# Fitting a helical minibinder to an arginine-rich surface

A surface crowded with arginines poses a chemical problem. Each arginine offers a positive charge, hydrogen-bond donors and a hydrocarbon stem, so a binder can meet it with an acidic, neutral polar or nonpolar side chain. The site here belonged to a diguanylate cyclase (GGDEF)-like protein from Catenuloplanes. All structures and binding effects described below were computed, not measured.

Target sequence: MDAPTGAIDRSAWEEELERRVTAAYRGRYPLVIVLLDLDHFAAYRADHGREAGDQLLLDAGEAWRAHVRPDDLLVRYGDGRFGVILSRVQLRAAERIIARLHQATPAGRTFSAGVALWNGSEDAAALVARAGEALEAAKEAGHNQFVVHGSAPSTVP

Starting binder: MNLEETLLKIIKSGKEEMIQKKEELKKVEEELKKNPGDKELLEKKKMILMMMEDVKIDLPYDIKAYREAVRKRERRERGEPDDQ

Here is the predicted structure of the unmutated complex.
Amino acid sequence: MDAPTGAIDRSAWEEELERRVTAAYRGRYPLVIVLLDLDHFAAYRADHGREAGDQLLLDAGEAWRAHVRPDDLLVRYGDGRFGVILSRVQLRAAERIIARLHQATPAGRTFSAGVALWNGSEDAAALVARAGEALEAAKEAGHNQFVVHGSAPSTVP
Amino acid sequence: MNLEETLLKIIKSGKEEMIQKKEELKKVEEELKKNPGDKELLEKKKMILMMMEDVKIDLPYDIKAYREAVRKRERRERGEPDDQ
Repeated sequence: MDAPTGAIDRSAWEEELERRVTAAYRGRYPLVIVLLDLDHFAAYRADHGREAGDQLLLDAGEAWRAHVRPDDLLVRYGDGRFGVILSRVQLRAAERIIARLHQATPAGRTFSAGVALWNGSEDAAALVARAGEALEAAKEAGHNQFVVHGSAPSTVP
Repeated sequence: MNLEETLLKIIKSGKEEMIQKKEELKKVEEELKKNPGDKELLEKKKMILMMMEDVKIDLPYDIKAYREAVRKRERRERGEPDDQ
């Protein structure tokens, strides 16, 4: 779980994703991941200070976790980046969840997101890479939106 | 970007989808009576049930998010902070 003081545990996130990809393979069910970045977080921290930035991360994480299913995992993946694992979720359901996360984002902030539907055979690293490409596409398209890997950029439906 | 309107549309769409999926399920089940081992029909039934389950699980969260969006708007209209 992500610590509010800014501890980043990317390796624990990746290990958990590996377990969930294995479970999805064995169980033959869909898996979606979302990488989301608070838009302009470095500028926010520069403008308001480290403590305000840490508080935003805490508030955002708490708000977002209240809007995912109990079995879903949402943890801090990087500085202003969170990783979300949605097990047994079709892409359309993932898009609904993202709309809730946008609404719940505190302090009038927004995020950009990359979404990847697991293809049924790729490993966790490949899945993360596809979500990362989609996340970069969302930022290049103007932030405050999500991109599904292999699709045109989308705003909140 | 009107998130309140978007969430309301999601809620309405979910309710409509549930009605549509119940009708689709009836049709697939009638066809399965004629062809009980049809693998395509069995897979279609599985997909319909999974889509229905997604709506059932998510609708309470969608409603919660919508209510939160309404409260934020009402607080803004009263000049109150949004951080509750």

The 84-residue binder met the target with two helices. Each variant was made from, and compared with, the best design so far, called the baseline. Changes always refer to binder residues.

## The middle of helix 2

D54Q/I57Q replaced an aspartate that formed a salt bridge with target R69 and touched target A93, along with an isoleucine that leaned on R69. The predicted effect was strongly positive, and both changes entered the baseline. Q54 stayed against A93, while Q57 both touched R69 and hydrogen-bonded to it. Binder S13 and Y61 gained hydrogen bonds to target R96 and the target V68 backbone, respectively. Glutamine may suit this spot because it can lie along an arginine and accept a hydrogen bond, although neither change was tested alone.

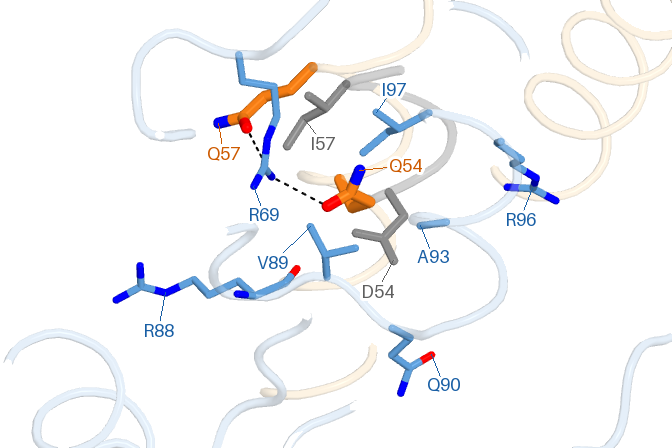
D54Q/I57Q near target R69 and A93, with old side chains gray, new ones orange and target residues blue. Here and below, any dashes link polar atoms that lie close in one sampled model; the description keeps to bonds found in a majority of the models.

Q54R/Q57R exchanged those glutamines, beside target A93 and R69, for arginines. By the model, this variant was far less likely to bind. It had no reliable placement on the target, plausibly because the added positive charges faced the target's arginines.

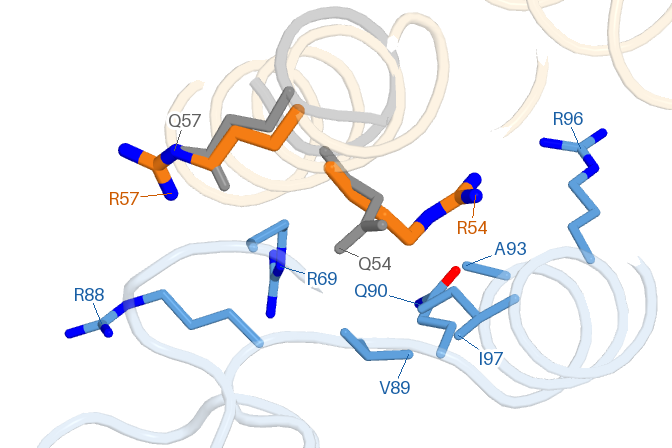
Q54R/Q57R overlaid on the baseline's pose, near target R69, A93 and R96.

D62W removed an aspartate that paired with target R100. The predicted effect was strongly negative, and the complex became uncertain. The lost salt bridge, the bulky indole or both could have been responsible.

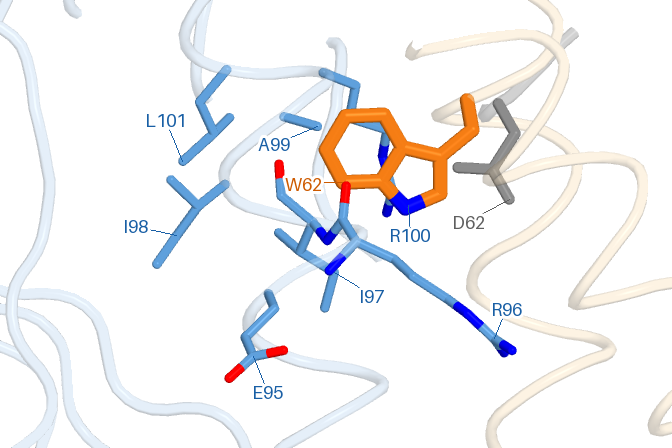
D62W overlaid on the baseline's pose, near target R96 and R100.

Y61M replaced a tyrosine that lay against target A66, H67, V68, R69 and R100 and hydrogen-bonded to the V68 backbone. Modelled binding became much less likely. No dependable structure emerged, but flexible methionine may have filled this patch less well than the ring.

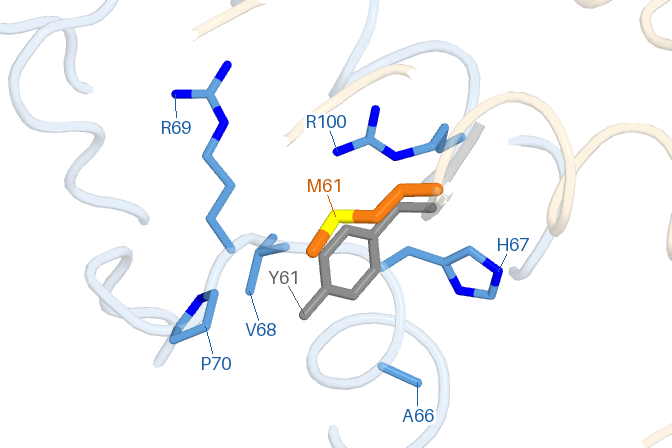
Y61M beside target H67, V68, R69 and R100.

## Helix 1 and the early turns of helix 2

T6Y/Q54Y put tyrosines in place of a threonine that grazed target A99 and the glutamine resting on target A93. The predicted effect was large and negative. The model could not settle on an arrangement, perhaps because one or both rings crowded the interface.

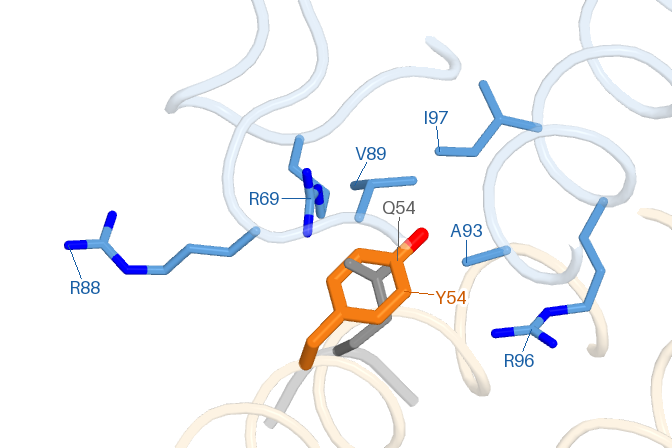
Q54Y near target R69, A93 and R96.

In K46E/M50E, the old lysine hydrogen-bonded to the target G27 backbone, close to the like charge of target R28, and the methionine touched target P30 and R88. The variant was much less likely to bind, by the model, and its position was unresolved. Losing the backbone bond and nonpolar packing may have outweighed any attraction between the glutamates and nearby arginines.

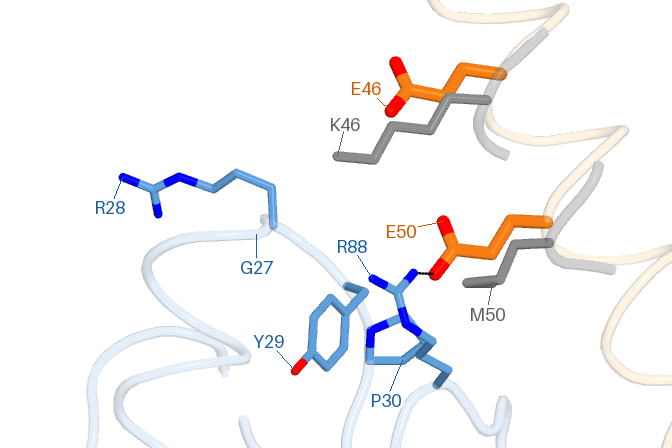
K46E/M50E near target G27, R28, P30 and R88.

I10L/Q84N altered an isoleucine lying on target R96 and the terminal glutamine, which only brushed target P106 and A107. The prediction was sharply negative, with no trustworthy complex. Side-chain shape at binder position 10 may matter, but the contacts did not explain so large an effect.

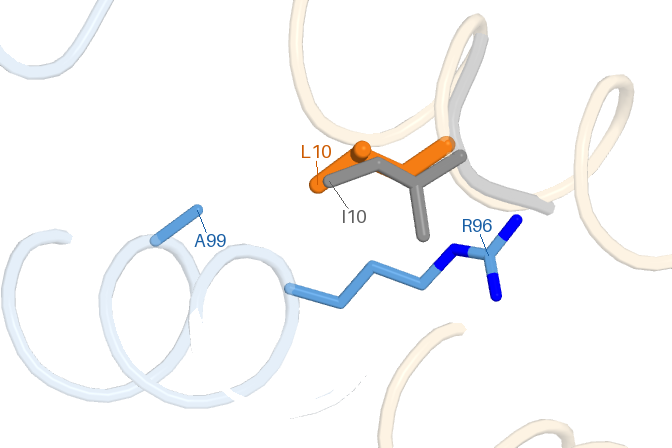
I10L beside target R96 and A99.

L3S shortened a leucine that rested against target H102 and Q103. The predicted effect was positive, and S3 was carried forward. Serine hydrogen-bonded to Q103, suggesting that a small polar group suited this edge. Distant contacts also moved: binder M47 took over target P30 from M50, which shifted to target Y29.

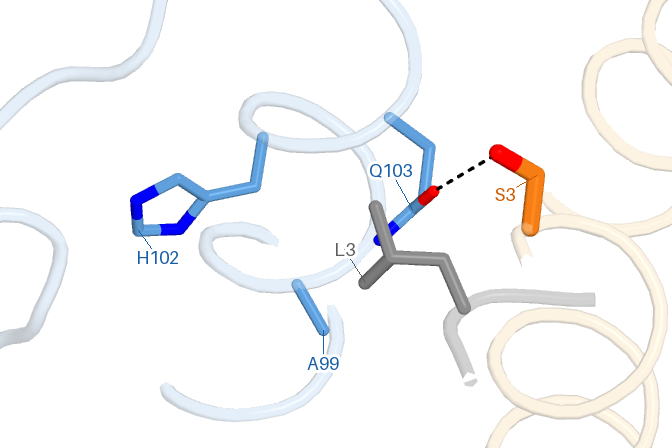
L3S beside target H102 and Q103.

E17D/Q54D shortened the glutamate paired with target R96 and replaced the glutamine now touching target V89. By the model, binding became far less likely. D54 and binder D58 formed salt bridges with target R69, but D17 only skimmed target R92, and S3 lost its hydrogen bond. The new ion pairs apparently failed to make up for the loosening of helix 1.

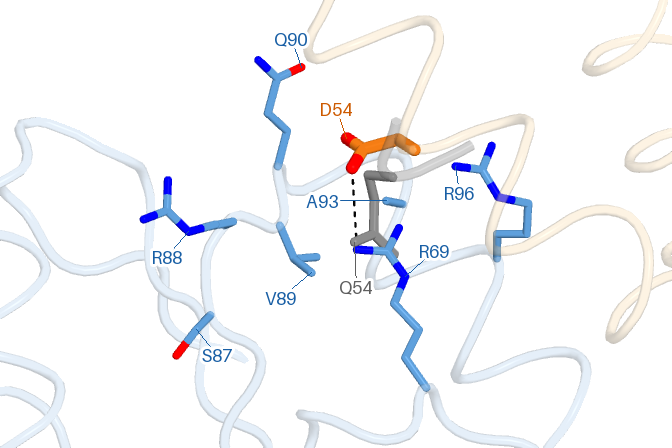
Q54D near target R69, V89 and A93.

M50I/V55F changed a methionine against target Y29 and R88 and a valine that scarcely reached target R96. This variant was predicted more likely to bind and became the baseline. I50 kept the R88 contact, whereas F55 found no stable partner. Binder E17 gained a salt bridge with target R92, and K46 a hydrogen bond to the target R28 backbone. Compact isoleucine may have seated the helix better, though its contribution was not isolated.

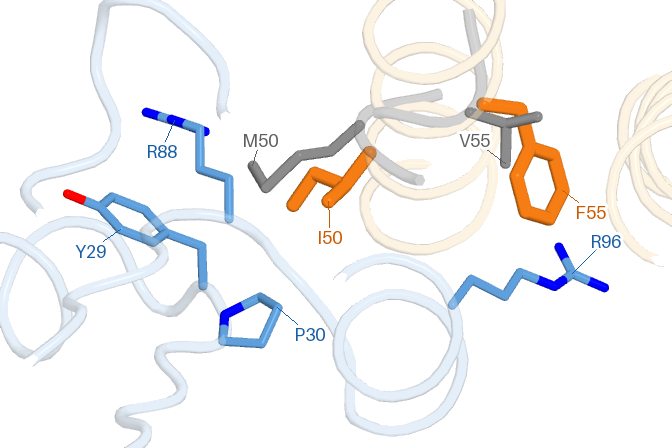
M50I/V55F with target Y29, P30, R88 and R96.

I50R/A69L replaced the isoleucine on target R88 and an alanine against target Q103. A strongly negative predicted effect followed, without a credible bound structure. Arginine could have repelled R88, and leucine may have been too large for the alanine's space.

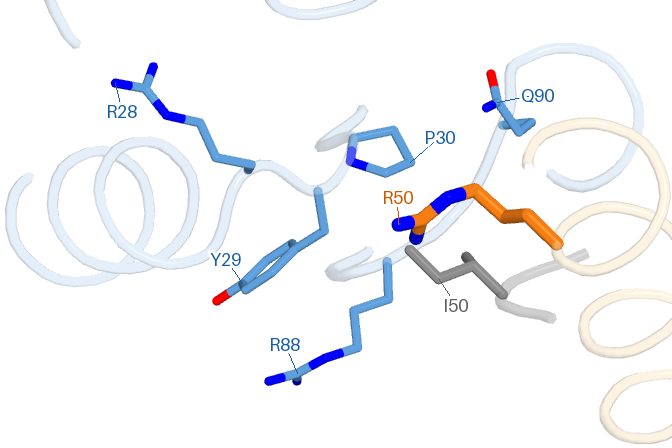
I50R near target R28, P30 and R88.

## Helix 2 along target H67 to R69

I10T/Q54D/E68L changed an isoleucine on target R96, a glutamine that touched target A93 and now hydrogen-bonded to target R69, and a glutamate hydrogen-bonded to target H67. The model made binding much less likely. T10 still touched R96, but L68 lost the H67 bond. D54 formed a salt bridge with R69 while binder Q57 lost its hydrogen bond there, so the two may have competed for that arginine.

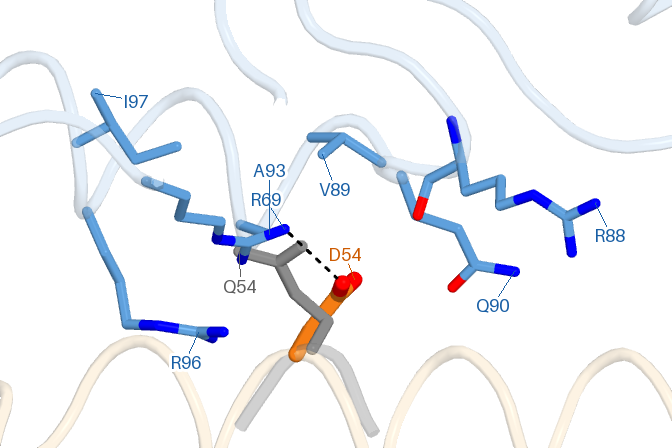
Q54D beside target R69 and A93.

Q54I/E68T placed branched side chains at the positions hydrogen-bonded to target R69 and H67. The computed effect was strongly negative, leaving the binder's placement in doubt. Isoleucine's side chain cannot hydrogen-bond, and threonine may have been too short to reach H67.

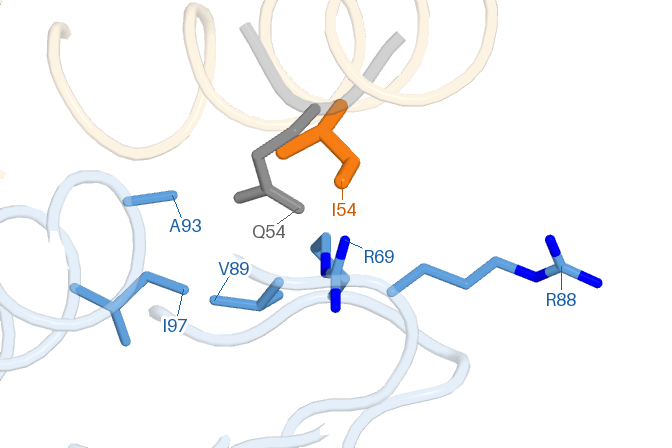
Q54I near target R69, A93 and I97.

N2S/F55V/Y61I changed two residues without steady target contacts, plus the tyrosine spanning target A66 to R69 and R100. The predicted effect was positive, and all three changes were kept. S2 remained uninvolved, and V55 grazed target R96. I61 covered target H67, V68, R69 and R100 without the tyrosine's backbone hydrogen bond, which was evidently dispensable here. Stiffer, branched isoleucine may fit where methionine did not, although the accompanying changes and different baseline cloud that comparison.

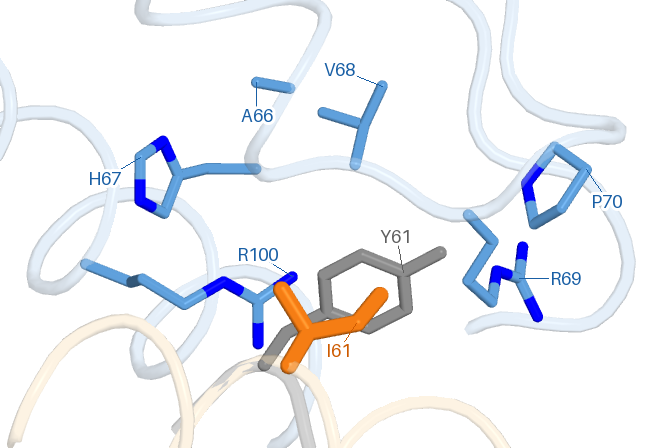
Y61I beside target H67, V68, R69 and R100.

Q57R/K64R replaced side chains hydrogen-bonded to target R69 and the target A66 backbone. Binding was far less likely in the model. The binder shifted, R57 made only glancing contact with target R69 and P70, and R64 had no lasting partner. Repulsion from R69 would fit both variants that carried R57.

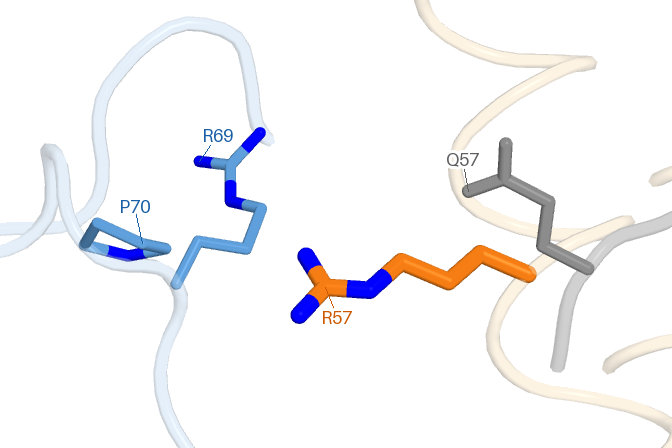
Q57R near target R69 and P70, with the old binder overlaid on the new pose.

## The rim at target Q90, R96 and Q103

S3Y/E17D/M51H changed the serine bonded to target Q103, the glutamate paired with target R96 and a methionine against target Q90. The predicted effect was strongly negative. Yet Y3 hydrogen-bonded to target H67, D17 paired with target R92 and R96, and H51 hydrogen-bonded to Q90. Losses elsewhere, including the salt bridge from binder E43 to target R28, may have outweighed these local gains.

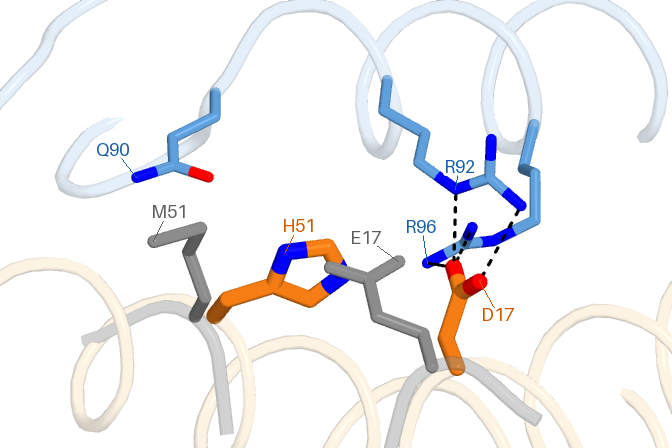
E17D/M51H near target Q90, R92 and R96.

S3I exchanged the serine hydrogen-bonded to target Q103 for isoleucine. The variant was much less likely to bind, by the model, and could not be placed reliably. As with the earlier leucine, a nonpolar side chain seemed less suited to this edge than a small hydroxyl-bearing one.

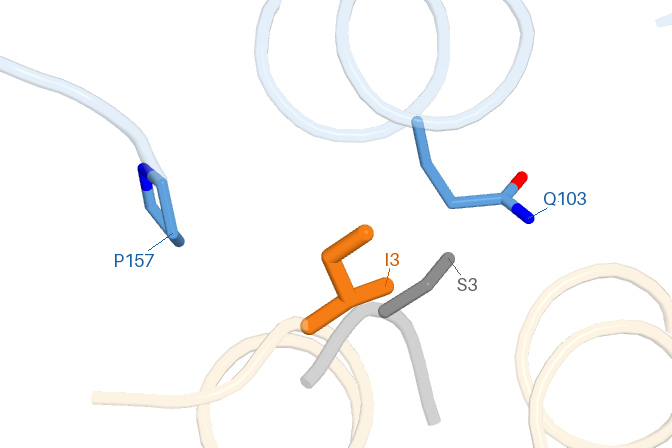
S3I near target Q103 and P157.

## The whole interface

The best design carried N2S/L3S/M50I/D54Q/I57Q/Y61I and was predicted far more likely to bind than the starting binder.

Final sequence: MSSEETLLKIIKSGKEEMIQKKEELKKVEEELKKNPGDKELLEKKKMILIMMEQVKQDLPIDIKAYREAVRKRERRERGEPDDQ

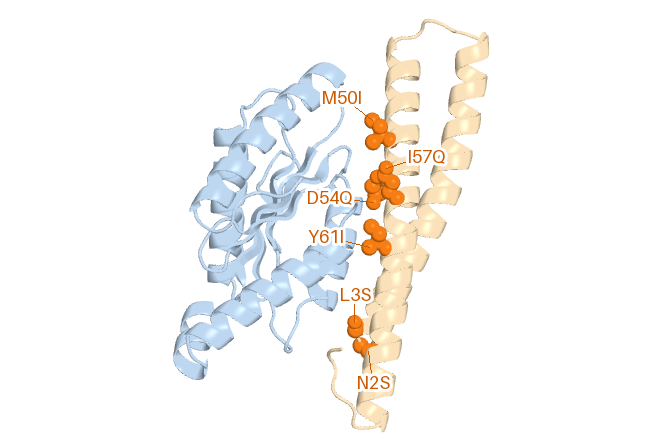
The final complex, with the target pale blue, the binder pale orange and side chains that differ from the start as orange spheres.

The predictions favored a mixed answer to this target's arginines. Neutral glutamines at binder positions 54 and 57 met target R96 and R69, while binder acids supplied salt bridges: E17 to R96, E43 to R28, and D58 and D62 to R100. Branched nonpolar side chains at binder positions 10, 50 and 61 provided packing. At the edges, binder S3 and E68 hydrogen-bonded to target Q103 and H67, and binder K46 and K64 to the target backbone.

Single changes gave the clearest guidance, favoring serine over leucine or isoleucine at position 3 and disfavoring methionine at 61 and tryptophan at 62. Combined changes argued more tentatively against arginine at 50, 54 or 57, against aspartate, tyrosine or isoleucine at 54, and against shortening E17 or replacing E68. Despite the site's positive charge, the predictions favored keeping well-placed acids over adding more.